# Editing a nanobody against a bacterial dehydratase

The target is a putative pterin-4-alpha-carbinolamine dehydratase from bacteria. Its binding site is almost entirely helical and mixes hydrophobic, polar and charged side chains.

Target sequence: MQTQSARLSDEEIQVRLLGISDWQLERGELQSTFSLASFPQAIFFVDAIAHIAEVEQHHPDIGIAYDKVTLRIATHSAGGITEKDFKLARRVNQLWQVLSAL

Starting nanobody: EVQLVESGGGLVQPGGSLRLSCAASGVTVSSYPVGWFRQAPGKGREFVATHRDFKGSERTNYADSVKGRFTISRDNAGNSVYLQMNSLRAEDTAVYYCLFLEVPSDTSDKIYLYWGQGTQVTVSS

The predicted pose of the binder on its target:
């Protein structure tokens, strides 16, 4: 199937958000904040996210406030949220599940 | 099948040095974040060090407790990651695990985090 960044409808977004309940739609972007055990572990989390983003060629806005990491994801070229945004969020959640269990 | 095998642990006196190795098979380490974690008795795994190569820009990150004493490095040709540990202290006693992240470029939503079996480091006089 051809991967294309078609803009999702509001209904499509709300359905997909049910699968990633730790994320919300804020000002047209998927947003979530993650708390790590320490600043170096927050930096490791960010480094791993950066690697995921490079493989996907789709990058979030990343904010770091000490041990907290806030991600904002949208597809600016599509003017909204696309399946690429949800794929990235889901992969971030898999990374988080492993790291939070440490 | 992906495997990470740590080696190089052992018993060493305070102030001594050890070099840990992590040999990877079934996947390359050249493009993915790699790191070392450790687990002391009765504690959870804690972050030790990571190395990444991000479009030719190398970056290392260390836990505060090991900064200046430990050095992480890669040998891409040998598909291995190393942790040089100097000025070892009793609190460095732990099982050390290497970590590898694999991010498939296909349509899958999956990522894979691989842990080695661990190598024991004991710092005791």
């Amino acid at each position: 199937m051809q991967t294309q960044s078609a803009r999702l409808s509001d209904e499509e977004i709300q359905v997909r958000l049910l699968g990633i309940s730790d994320w919300q739609l804020e000002r047209g972007e998927l947003q979530s904040t993650f708390s790590l055990a320490s600043f170096p572990q927050a930096i490791f989390f960010v480094d791993a996210i950066a690697h995921i983003a490079e493989v996907e060629q789709h990058h979030p806005d990343i904010g770091i406030a000490y041990d907290k990491v806030t991600l904002r994801i949208a597809t600016h070229s599509a003017g909204g949220i696309t399946e690429k945004d949800f794929k990235l969020a889901r992969r971030v959640n898999q990374l988080w599940q492993v790291l939070s269990a440490l | 099948e992906v495997q990470l095998v740590e080696s190089g642990g052992g018993l060493v006196q305070p102030g001594g040095s050890l070099r840990l190795s992590c040999a990877a098979s079934g996947v390359t380490v050249s493009s993915y974040p790699v790191g070392w974690f450790r687990q002391a008795p009765g504690k959870g795994r804690e972050f030790v060090a990571t190395h990444r190569d991000f479009k030719g820009s190398e970056r290392t990150n260390y836990a505060d407790s090991v900064k200046g004493r430990f050095t992480i490095s890669r040998d891409n040709a040998g598909n291995s990651v190393y942790l040089q540990m100097n000025s070892l202290r009793a609190e460095d006693t732990a099982v050390y695990y290497c970590l590898f992240l694999e991010v498939p470029s296909d349509t899958s939503d999956k990522i894979y985090l691989y842990w080695g079996q661990g190598t024991q480091v004991t710092v005791s006089s």

Every structure and outcome here is computed, and none is measured. Residues are numbered sequentially along each chain, with no antibody numbering scheme. Each trial edits the current lead, initially the starting nanobody, and is compared with it.

## K55I + L113M

What happens with isoleucine at 55 in CDR2 and methionine at 113 in CDR3? The pair brings a large predicted loss and is dropped. Binder Lys55 forms a salt bridge with target Glu54, while binder Leu113 rests against target Leu95 and Val98. Isoleucine cannot pair with an acid, and methionine is more flexible than leucine. Either could matter, but the variant has no reliable pose to inspect.

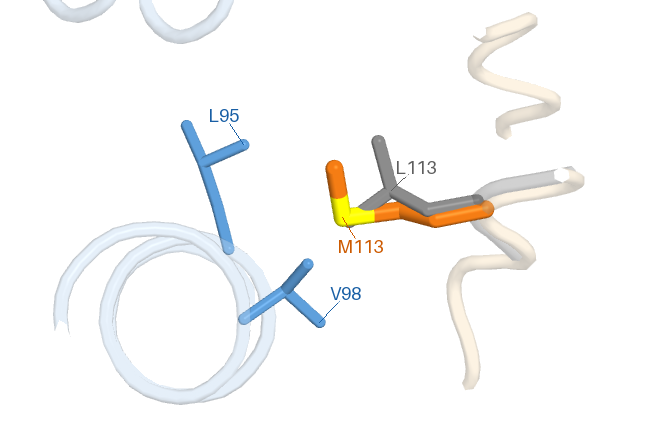
L113M is shown beside target Leu95 and Val98, with the old side chain gray, the new one orange and target residues blue. These views use one predicted model apiece and draw its polar contacts as dashes; some don't hold up in repeat predictions, and the text doesn't count them.

## F54H + I111T

How do histidine at 54 in CDR2 and threonine at 111 in CDR3 fare? They are predicted to diminish binding sharply, so the current lead stays. Binder Phe54 touches target Ala50 and Glu54. Binder Ile111 nestles among target Ile52, Arg91, Gln94 and Leu95, and its backbone hydrogen-bonds to that glutamine. The variant's placement is uncertain, but a smaller, polar threonine plausibly suits this largely hydrophobic niche poorly.

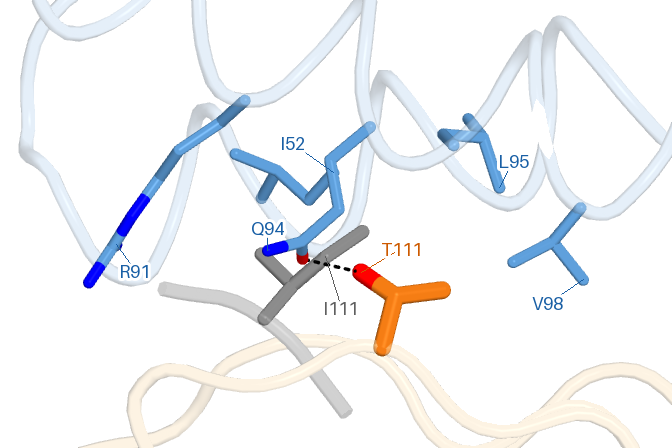
I111T is shown with target Ile52, Arg91, Gln94, Leu95 and Val98.

## D53S + K110N

What follows from serine at 53 in CDR2 and asparagine at 110 in CDR3? The variant underperforms badly in silico and is set aside. Binder Asp53 has no lasting contact with the target, and binder Lys110 makes a backbone hydrogen bond with target Arg91. No dependable pose emerges, and the old contacts do not explain the loss.

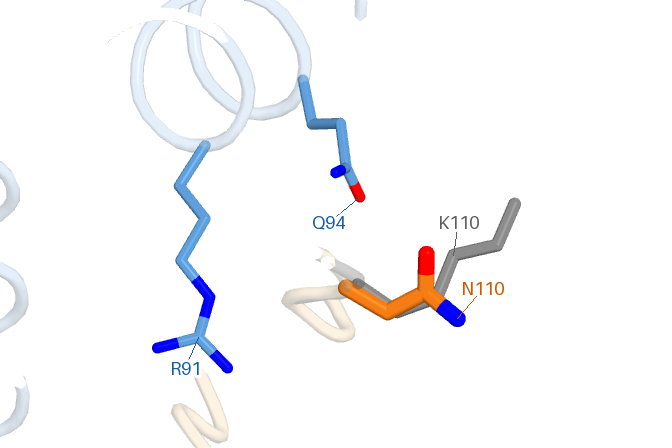
K110N is shown with target Arg91 and Gln94.

## S31G

What does glycine do at position 31 in CDR1? It is expected to reduce affinity greatly and is not kept. Binder Ser31 makes a backbone hydrogen bond with target His51, which glycine could in principle also make. Added loop flexibility is a possible cause, though the variant cannot be placed well enough to tell.

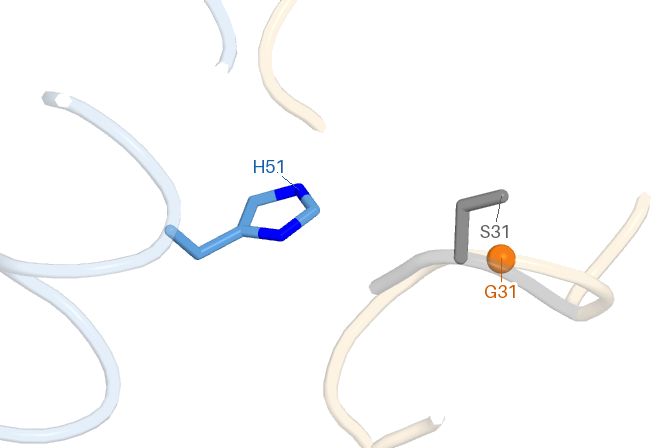
S31G is shown beside target His51.

## T50S

What comes of trading threonine for serine at 50 in CDR2? The edit is predicted to boost binding and enters the current lead. Both binder side chains touch target Phe44, serine with one methyl group fewer. Elsewhere, binder Ser31 loses its hydrogen bond to target His51, and binder Arg52 loses its salt bridge to target Asp47. The smaller residue may ease the fit, but the contacts do not account for the gain.

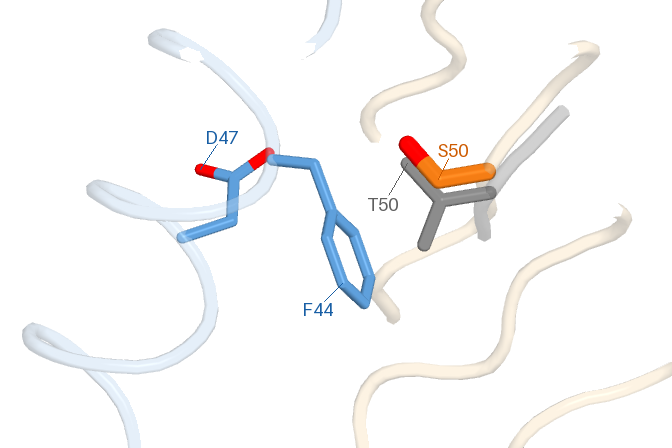
T50S is shown with target Phe44 and Asp47.

## V103A + Y112N

How does CDR3 respond to alanine at 103 and asparagine at 112? The result is a steep predicted loss, and neither edit is retained. Binder Val103 sits against target His51, Ile52 and Val55, whereas binder Tyr112 makes no consistent target contact. Alanine could leave that patch underfilled, or the tyrosine could be supporting the loop. With no trustworthy pose, both remain guesses.

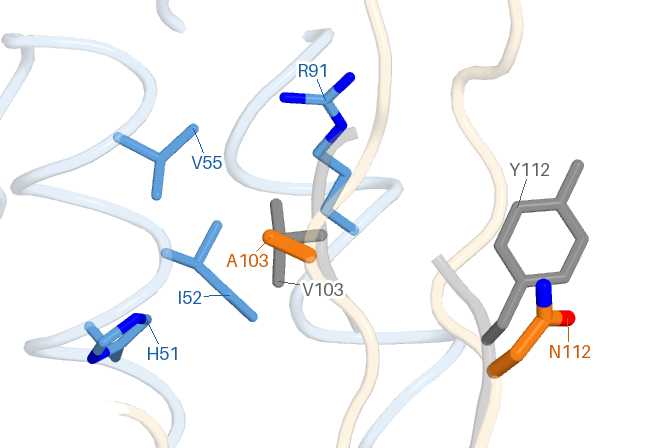
V103A and Y112N are shown with target His51, Ile52, Val55 and Arg91.

## P33L

What happens when leucine replaces proline at 33 in CDR1? The design is predicted to bind more tightly and becomes the current lead. Binder Pro33 touches target His51, whereas leucine reaches target Phe44, Asp47 and Ala48. The longer hydrophobic side chain probably covers this helix face better. Among other shifts, binder Arg52 regains its salt bridge with target Asp47 and binder Leu101 meets target His51, although binder Phe47 loses touch with target Gln41.

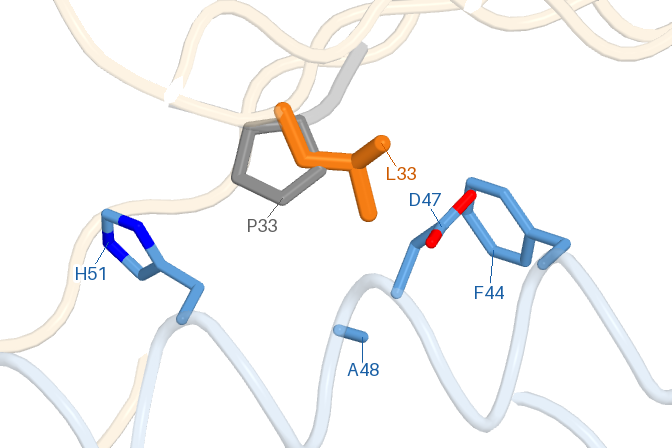
P33L is shown with target Phe44, Asp47, Ala48 and His51.

## L99K + D109Q

What do lysine at 99 and glutamine at 109 do in CDR3? They are expected to reduce affinity severely and are discarded. Binder Leu99 lies against target Phe44, but lysine contacts target Leu102 instead. Binder Asp109 has a salt bridge with target Arg90 and a backbone hydrogen bond with target Gln94. Glutamine has neither, making a backbone bond with target Arg91. Both the lost hydrophobic contact and the lost charge pair may contribute.

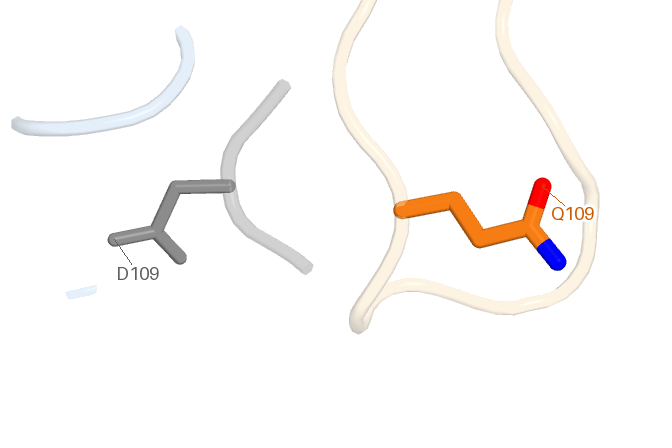
D109Q is shown with the old binder laid onto the new pose, and no target residue is near enough to draw.

## R59G + D109R

What about glycine at 59 in CDR2 with arginine at 109 in CDR3? This variant is predicted to bind more weakly, leaving the current lead in place. Binder Arg59 pairs with target Asp47, while glycine makes no stable contact. Binder Arg109 gives up the aspartate's salt bridge to target Arg90 and shows only a backbone bond with target Arg91. Lost charge pairing is a likely cause, though the two edits cannot be separated.

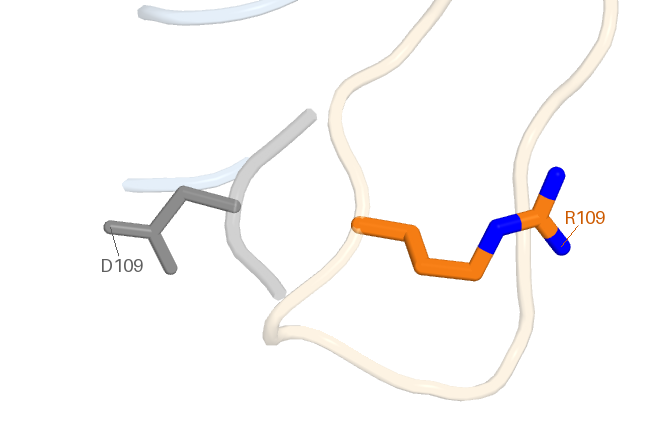
D109R is shown with the old binder overlaid on the new pose, with no target residue close enough to appear.

## R52Y + L113I

How do tyrosine at 52 in CDR2 and isoleucine at 113 in CDR3 compare? Together they give a predicted gain, and both are carried forward. Binder Arg52 forms a salt bridge with target Asp47. Tyrosine gives that up but lies across target Asp47, Ala50 and His51. Binder Ile113 keeps leucine's contacts with target Leu95 and Val98, and binder Asp109 gains a backbone bond with target Arg91. Broader coverage by the ring may help, but neither edit is tested alone.

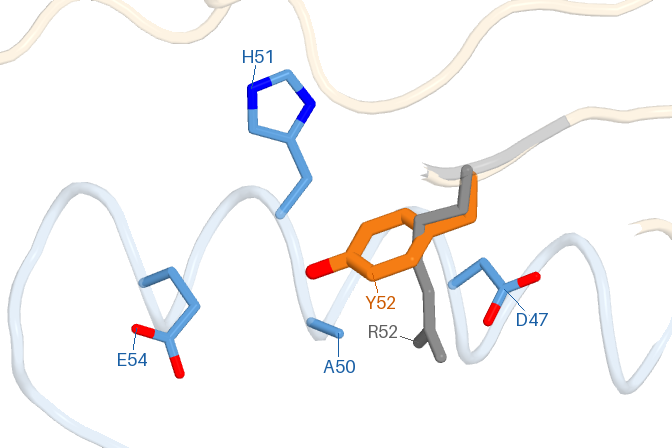
R52Y is shown with target Asp47, Ala50, His51 and Glu54.

## K110M

What does methionine do in place of lysine at 110 in CDR3? Predicted binding is essentially unchanged, and the edit is not adopted. Both binder residues make the same backbone hydrogen bond with target Arg91, which suggests that the positive charge here is dispensable.

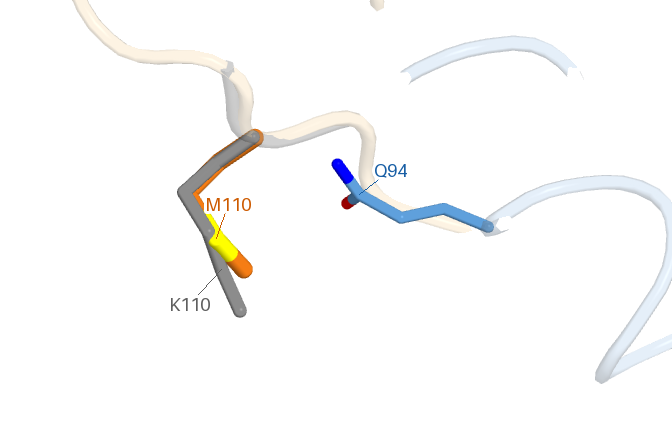
K110M is shown beside target Gln94.

## L33R + L99W

What follows from arginine at 33 in CDR1 and tryptophan at 99 in CDR3? A large predicted loss follows, and the current lead stands. Binder Leu33 and Leu99 both touch target Phe44, with Leu33 also covering target Asp47 and Ala48. Burying a charge or squeezing in a bulky ring could disrupt this patch, but the variant's pose is too uncertain to confirm either.

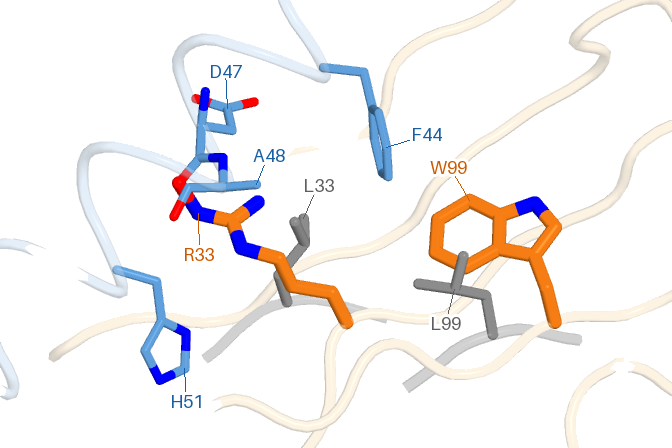
L33R and L99W are shown with target Phe44, Asp47, Ala48 and His51.

## F54K + P104E

How does the design take lysine at 54 in CDR2 and glutamate at 104 in CDR3? It performs about equally in silico, and the current lead is retained. Binder Lys54 keeps phenylalanine's contact with target Glu54 and adds a salt bridge to it. Binder Glu104 preserves proline's backbone bond with target Arg91. Both positions may be tolerant, or the effects may cancel.

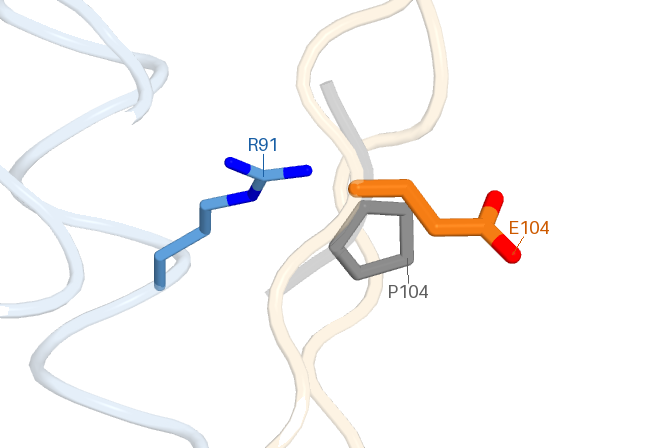
P104E is shown beside target Arg91.

## V103A + K110D

What happens in CDR3 with alanine at 103 and aspartate at 110? The pair is predicted to diminish binding greatly and is dropped. Binder Val103 covers target His51, Ile52 and Val55, whereas alanine only grazes the histidine and valine. Binder Asp110 hydrogen-bonds to target Gln94, replacing lysine's backbone bond with target Arg91. An underfilled patch would fit both V103A trials, although each includes a second edit.

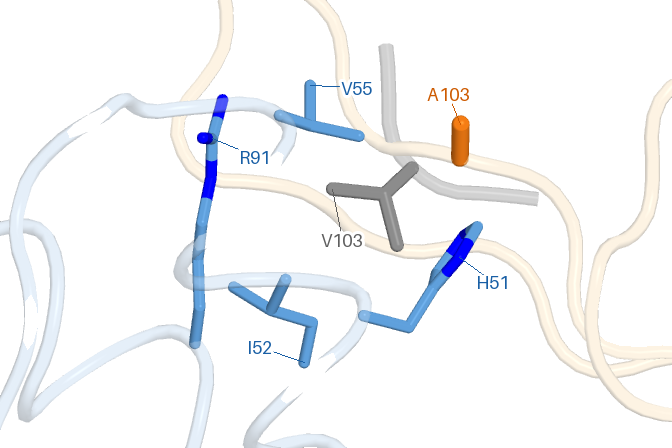
V103A is shown with target His51, Ile52, Val55 and Arg91.

## L101N

What does asparagine do at 101 in CDR3? It is expected to reduce affinity and is not kept. Binder Leu101 presses against target Ala48 and His51, but asparagine merely brushes them. The two side chains have similar shapes, so this spot appears to prefer a hydrocarbon to a polar amide.

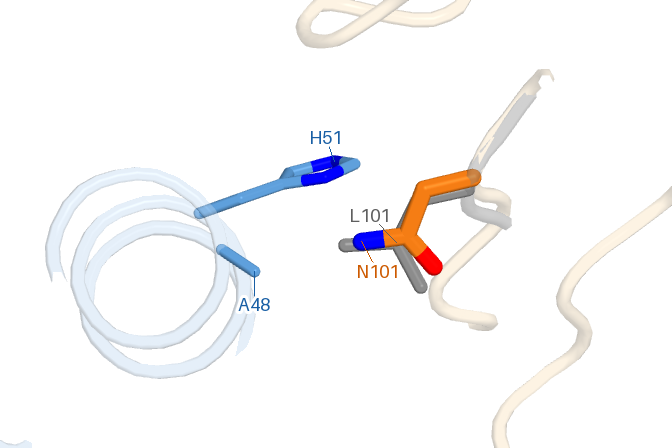
L101N is shown with target Ala48 and His51.

## Y32H + K110M

How do histidine at 32 in CDR1 and methionine at 110 in CDR3 fare together? They outperform the current lead in silico, and both are adopted. Binder His32 keeps tyrosine's contact with target His51, and binder Met110 keeps the backbone bond with target Arg91. Target His51 gains a hydrogen bond from binder Tyr52 and contact with binder Phe54, but loses binder Leu101. Binder Tyr52 also leaves target Asp47. Since K110M alone makes little predicted difference on the same lead, the gain likely comes from Y32H or from the combination.

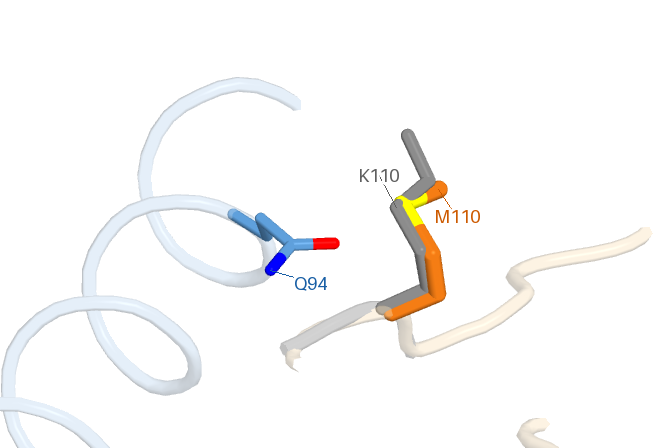
K110M is shown next to target Gln94.

## The resulting design

The best design carries Y32H + P33L + T50S + R52Y + K110M + L113I. It shows a large predicted gain over the start, and its interface is modelled with confidence.

Final nanobody: EVQLVESGGGLVQPGGSLRLSCAASGVTVSSHLVGWFRQAPGKGREFVASHYDFKGSERTNYADSVKGRFTISRDNAGNSVYLQMNSLRAEDTAVYYCLFLEVPSDTSDMIYIYWGQGTQVTVSS

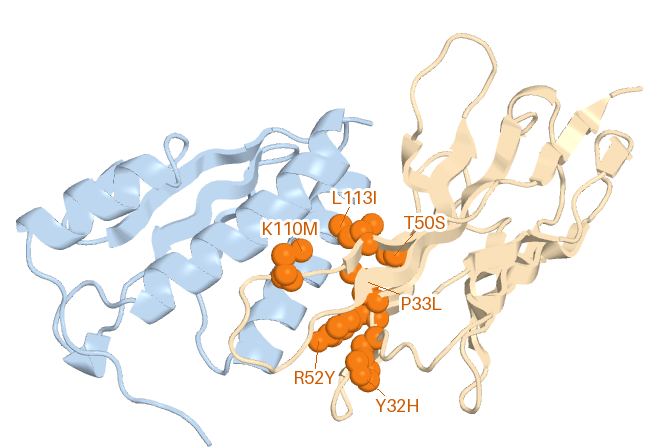
The whole final complex is shown with the target pale blue, the binder pale orange and side chains that differ from the start as orange spheres.

## What this target wants

The predictions favor hydrophobic cover over target Phe44 and Ala48, supplied by binder Leu33, Leu99 and Leu101 alongside framework Phe37 and Phe47. At binder position 50, they prefer serine to threonine. Around target His51, the best design places rings: binder His32, Tyr52 and Phe54.

CDR3 extends the hydrophobic surface, with binder Val103 against target Ile52 and Val55, and binder Ile111 and Ile113 against target Leu95. Binder Trp115 meets target Val98 and Leu102. Backbone hydrogen bonds tie the loop to target Lys87, Arg91 and Gln94. The predictions also lean toward keeping binder Asp109 opposite target Arg90 and binder Arg59 opposite target Asp47.

The clearest changes to avoid in the binder are glycine at 31 and asparagine at 101. Paired edits also argue, less directly, against shrinking Val103 or Ile111, crowding or charging the leucines over target Phe44, and removing the positive charge at 55. Binder position 110 accepts lysine or methionine, but asparagine and aspartate there appear only in variants with large predicted losses.